The target was a bacterial ABM domain-containing protein, possibly a single domain of a longer chain.

Target sequence: MILVTGSAIARQDSIDEVRRLSLEHVQRSRAEPGCISHAVHVDCENPLKFVFIEQWADRAALLAHFAVPASRGFARALQALVSEPTTLEVYDAARMTGL

The starting design was a 70-residue minibinder: MKTETLEYRGKTYTFIYDEENQQINVSHDGKKALFIVLDDEVAPLWADEEFEDDPDLIEAMKKKAEEMVR

Modelled complex:
Amino acid sequence: MILVTGSAIARQDSIDEVRRLSLEHVQRSRAEPGCISHAVHVDCENPLKFVFIEQWADRAALLAHFAVPASRGFARALQALVSEPTTLEVYDAARMTGL
Amino acid sequence: MKTETLEYRGKTYTFIYDEENQQINVSHDGKKALFIVLDDEVAPLWADEEFEDDPDLIEAMKKKAEEMVR
Repeated sequence: MILVTGSAIARQDSIDEVRRLSLEHVQRSRAEPGCISHAVHVDCENPLKFVFIEQWADRAALLAHFAVPASRGFARALQALVSEPTTLEVYDAARMTGL
Repeated sequence: MKTETLEYRGKTYTFIYDEENQQINVSHDGKKALFIVLDDEVAPLWADEEFEDDPDLIEAMKKKAEEMVR
């Protein structure tokens, strides 16, 4: 299982646009093959900071997600709306089992 | 950081591998693209439209970025 974390810090005047594009992106991404979950959150300590938490079945599913034109279009649009570079971290992860 | 260049159809593209963040930043004439590094593979995360308009350029950049991470 692949865990992805990302962040986008919106400019003050871009909050509504970042929210709109982010919701569209995560809702679209949930229908993709191998998407276990894809959600966006606002940081309680920084209302400009949007945090993305994603789970993908395998590396192939994540790579296919990056190849979707709408996904690249979203990432490109964000670059004009943020006050600092977006972040993305990718982990090979396993849910711990047991009690 | 590691820096390399790609010559493509008379243009020089600068590649900067940010090993801490596992990203490769590509630039030419103020235009940018970003690749994410996943072990020894790379994928384009986004690119300015001038880069997206030439699929052969995107492929050449991907190949160059893959060579940088080996």

The site spanned the target's helical residues R59, L62, L63, F66, R72, A75, R76 and Q79 and its strand residues L88, E89 and V90, mixing hydrophobic surface with positive charge. All structures and effects below were computed, and none was confirmed by experiment.

## Mutant 1: E49I

For E49I, predicted binding to the target was higher than for the starting design. Position 49, in the binder's first helix, only grazed target R76 as either glutamate or isoleucine, so the contacts did not explain the gain. The mutant became the running best.

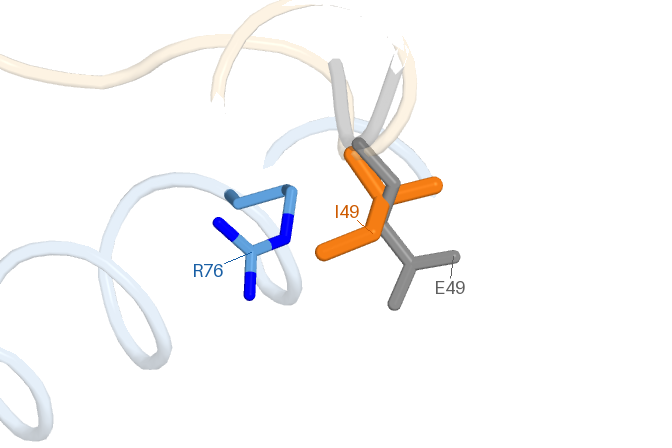
E49I beside target R76, with the old side chain in gray, the new one in orange and target residues in blue. In every panel, a dashed line is a polar contact in that particular model; some don't hold up in repeat predictions, and the text doesn't count them.

## Mutant 2: P44F and A47K

Modelled binding after P44F and A47K was much weaker. In the binder's fifth strand, P44 had rested against target R72, and A47 had made a backbone hydrogen bond to target R76. With both side chains enlarged, the binder could not be placed reliably. Neither edit could be blamed alone, and both were dropped.

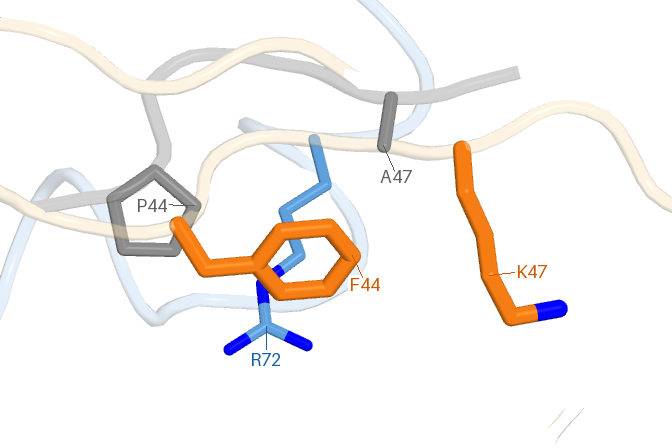
P44F and A47K, shown with target R72.

## Mutant 3: L45N

Bearing L45N, the binder was predicted to bind far less strongly. L45, also in the fifth strand, had nestled against target F66 and L88, whereas the mutant had no dependable binding geometry. A polar amide probably suited this hydrophobic patch poorly, and leucine stayed.

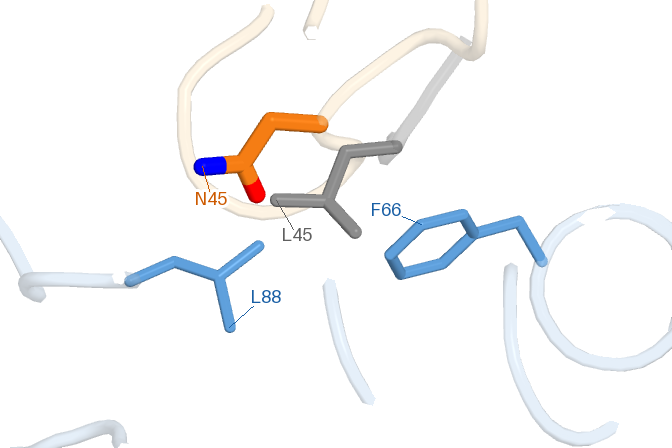
L45N with target F66 and L88.

## Mutant 4: L38Q

The L38Q mutant, modelled with the target, was seemingly a much weaker binder. In the binder's fourth strand, L38 had made a backbone hydrogen bond to target R59 and lain against target L63 and V90. Glutamine kept the bond but leaned on R59 instead of that hydrophobic pair, suggesting that the nonpolar contact mattered. The edit was discarded.

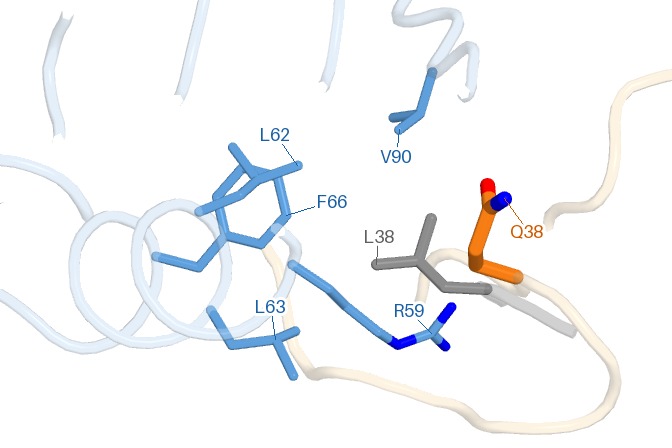
L38Q among target R59, L62, L63, F66 and V90.

## Mutant 5: P44S

P44S made the binder's predicted binding far worse. Proline's contact with target R72 gave way to an uncertain placement of the whole binder. Small, polar serine may have offered too little nonpolar surface to the arginine's long aliphatic stem. The running best was unchanged.

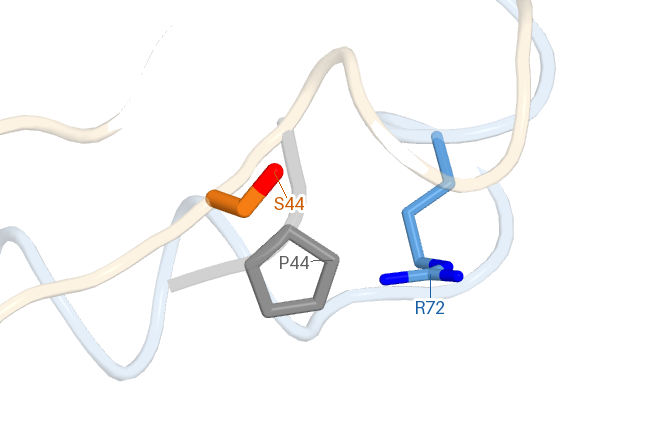
P44S next to target R72.

## Mutant 6: L38Y and A47G

When L38Y and A47G were introduced, the computed complex was much weaker. Tyrosine touched target R59, L63 and V90 but lacked leucine's backbone hydrogen bond to R59. Glycine lost alanine's backbone bond to target R76 and merely brushed it, while binder L45 lost contact with target L88. Aromatic bulk or glycine's flexibility could have disturbed the strands, and neither edit was kept.

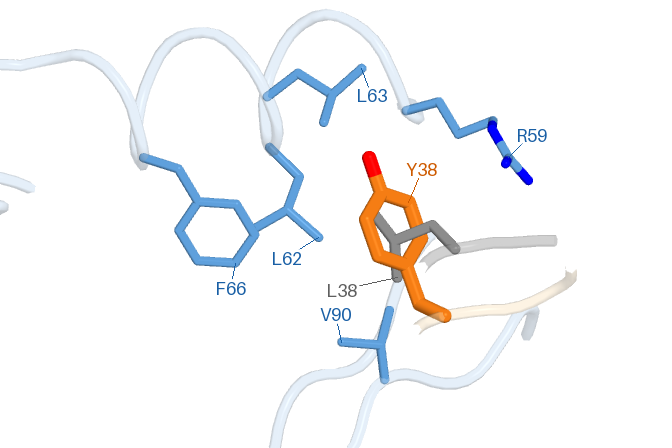
L38Y with target R59, L62, L63, F66 and V90.

## Mutant 7: Q23L

For Q23L, expected binding was lower. Q23, in the binder's third strand, had lightly touched target L88. Leucine made no consistent target contact, and binder I36 also came away from L88. Being near a hydrophobic residue was apparently not enough to favor leucine, and the edit was dropped.

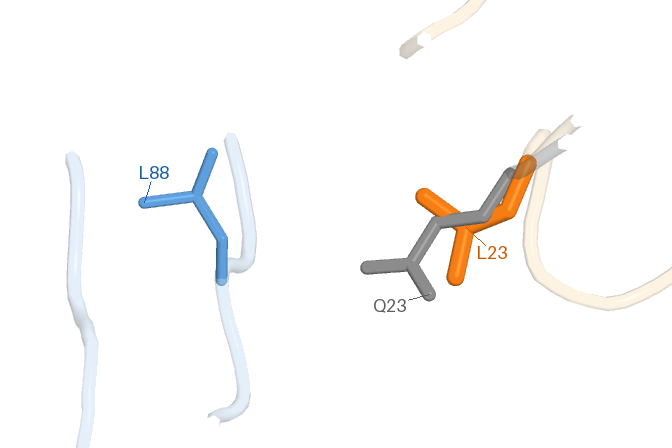
Q23L and target L88.

## Mutant 8: L45R

Predicted binding after L45R was far weaker. Leucine had covered target F66 and L88, but with arginine no trustworthy complex emerged. As with asparagine, the likely cost was putting a water-loving group on nonpolar surface. L45 was retained.

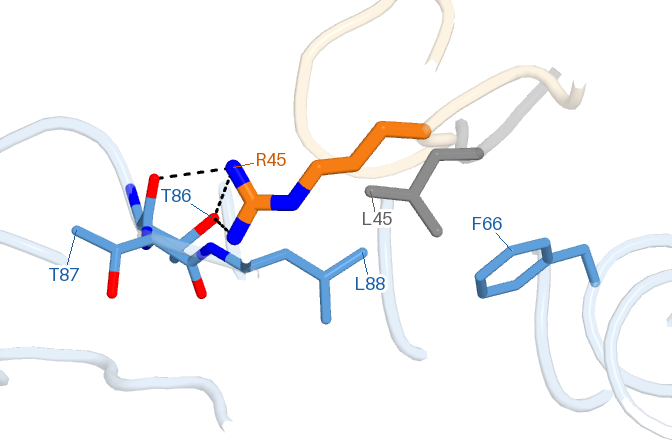
L45R with target F66, T86, T87 and L88.

## Mutant 9: L45D and W46N

Carrying L45D and W46N, the binder was expected to bind much less strongly. L45 had met target F66 and L88, while its strand neighbor W46 had lain across target A75, R76 and Q79. The mutant's position was unresolved, plausibly because so much hydrophobic surface was gone. The share due to W46N could not be separated, and both edits were rejected.

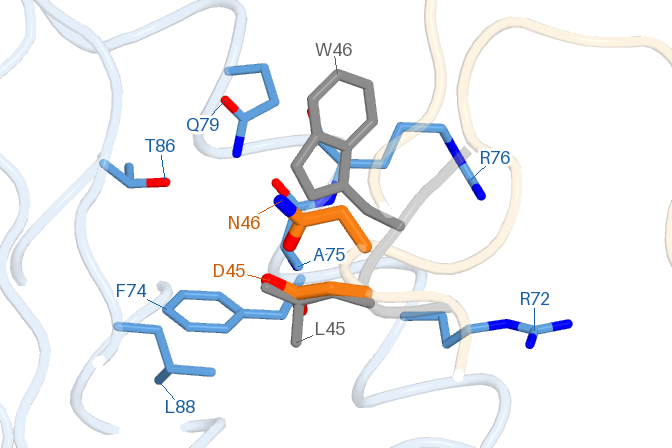
L45D and W46N laid onto the earlier design's pose, with target residues including A75, R76, Q79 and L88.

## Mutant 10: E52D

In the modelled complex, E52D appeared to give a weaker binder. E52, in the binder's first helix, had formed salt bridges with target R72 and R76, and aspartate kept both. Its shorter reach may have strained them, though the contacts alone did not account for the decline. Glutamate stayed.

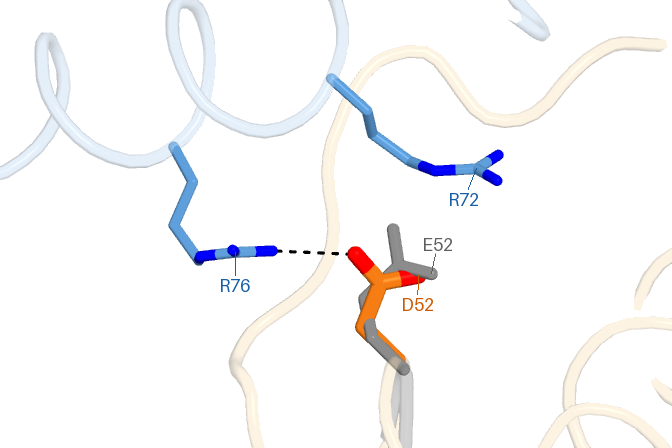
E52D with target R72 and R76.

## Mutant 11: A47R

A47R made the binder bind far worse in the prediction. Alanine had made a backbone hydrogen bond to target R76, whereas the mutant found no reliable fit. A long cationic side chain may have been crowded or repelled near target R72 and R76, which would also fit the earlier mutant containing A47K. The edit was not kept.

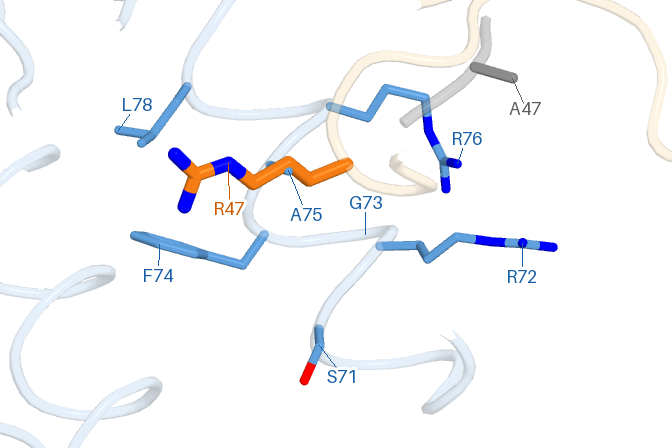
A47R laid onto the earlier design's pose, with target residues including R72, A75 and R76.

## Mutant 12: L45W and D48Q

With L45W and D48Q introduced, the predicted complex was much weaker. L45 had sat against target F66 and L88, and binder loop residue D48 had skimmed target R76. Neither new side chain could be located with confidence. Tryptophan may have been too bulky, but the lost negative charge could also have contributed. Both edits were dropped.

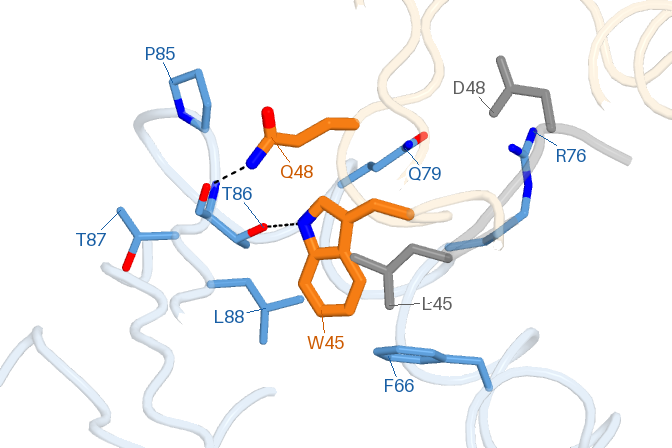
L45W and D48Q with target residues including F66, R76 and L88.

## Mutant 13: E52R

For E52R, computed binding was far lower. Glutamate had paired with target R72 and R76, and reversing its charge left no credible bound arrangement, probably through repulsion. The running best still carried only E49I.

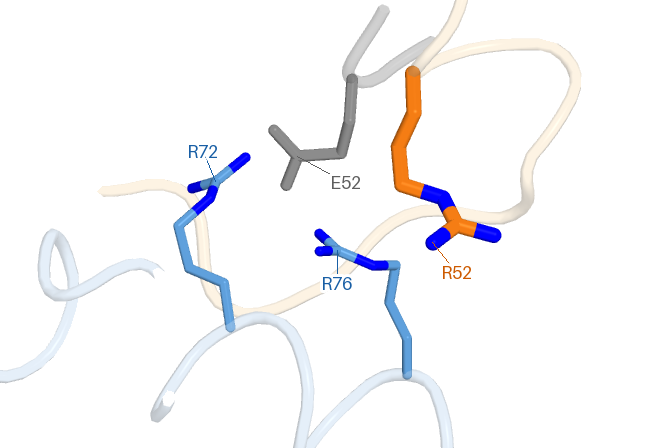
E52R with target R72 and R76.

## Mutant 14: D39F and I49S

Binding after D39F and I49S was predicted to be much weaker. Binder loop residue 39 traded its salt bridge with target R59 for packing against target I2, R59, V90 and D92. Serine, like isoleucine, scarcely reached target R76. Binder L38 gained contact with target L62, while binder L45 lost target L88. The new packing may not have repaid the lost charge pair, although I49S also removed an earlier beneficial edit. Neither was carried forward.

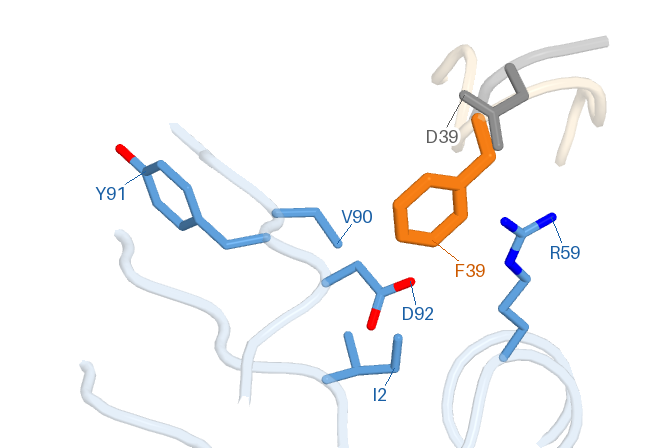
D39F with target I2, R59, V90, Y91 and D92.

## Mutant 15: Q23R and P44L

Bearing Q23R and P44L, the binder was predicted to bind far more strongly. Where glutamine had only grazed target L88, arginine hydrogen-bonded to its backbone. Leucine rested against target R72, as proline had. Binder I36 and L45 both lost their packing with L88, so those contacts were apparently dispensable here. The new bond, a better fit along R72, or both could have supplied the gain. The two edits joined E49I in the running best.

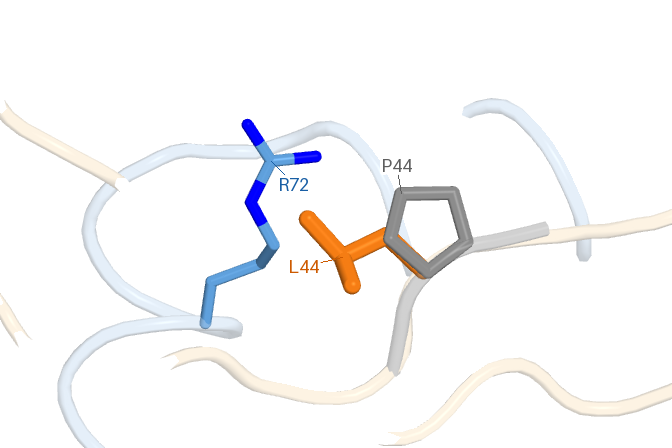
P44L beside target R72.

## Mutant 16: L44M and L45Y

Modelled with the target, the mutant with L44M and L45Y seemed a much weaker binder than the running best. Methionine lost leucine's contact with target R72 and found no steady partner. Tyrosine left target F66 for L88, hydrogen-bonding to target T86 and the backbone of T87.

The binder shifted: its R23 gained a salt bridge with target E89, its I36 met target L88, and its L38 met target L63. However, L38 lost target V90 and the backbone bond to target R59, and binder E41 lost a salt bridge with R59. The new contacts apparently did not replace the old ones, and both edits were dropped.

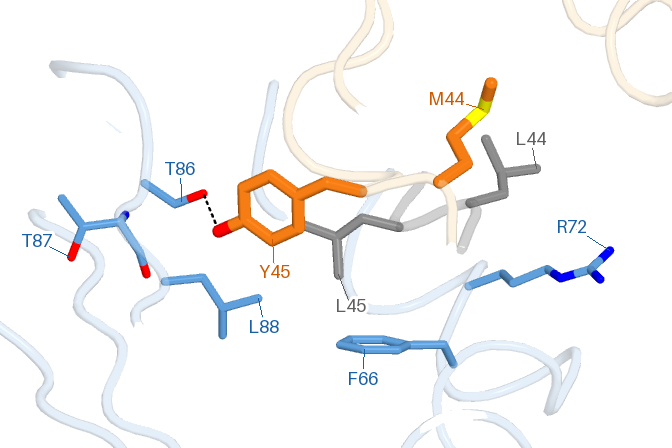
L44M and L45Y with target F66, R72, T86, T87 and L88.

## The final design and what the target favored

The overall best was mutant 15, carrying Q23R, P44L and E49I. It was predicted to bind far better than the start, with a confidently modelled interface.

Final sequence: MKTETLEYRGKTYTFIYDEENQRINVSHDGKKALFIVLDDEVALLWADIEFEDDPDLIEAMKKKAEEMVR

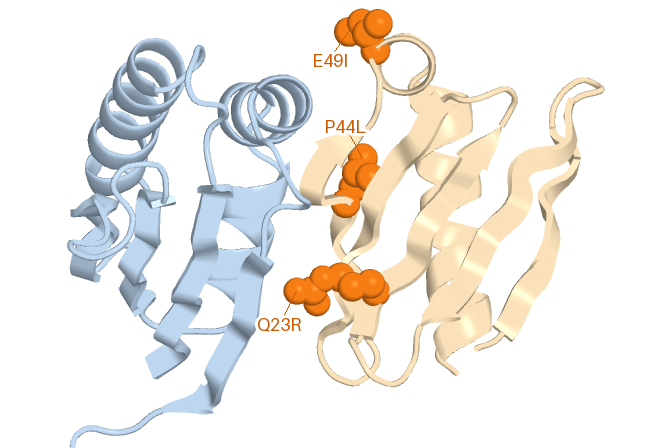
The final complex, with the target in pale blue, the binder in pale orange and side chains that differ from the start as orange spheres.

The predictions favored a hydrophobic center with leucines at binder positions 45 and 38, against target F66 and V90 respectively. Every mutant with a polar, charged or aromatic replacement there fared far worse, although the aromatics always came with a second edit. Binder I36 and A43 also covered F66, and W46 spread over target A75, R76 and Q79.

Around that center, the predictions favored acidic partners for the target's arginines: binder D39 and E41 for R59, and E52, preferably not shortened to aspartate, for R72 and R76. The best design kept backbone hydrogen bonds from binder L38 to target R59 and from a small A47 to target R76. Binder R23, reaching the backbone of target L88, and L44, against target R72, were favored as a pair, while I49 helped for no evident structural reason. The predictions argued against positive charge at binder positions 47 and 52, serine at 44 and leucine at 23.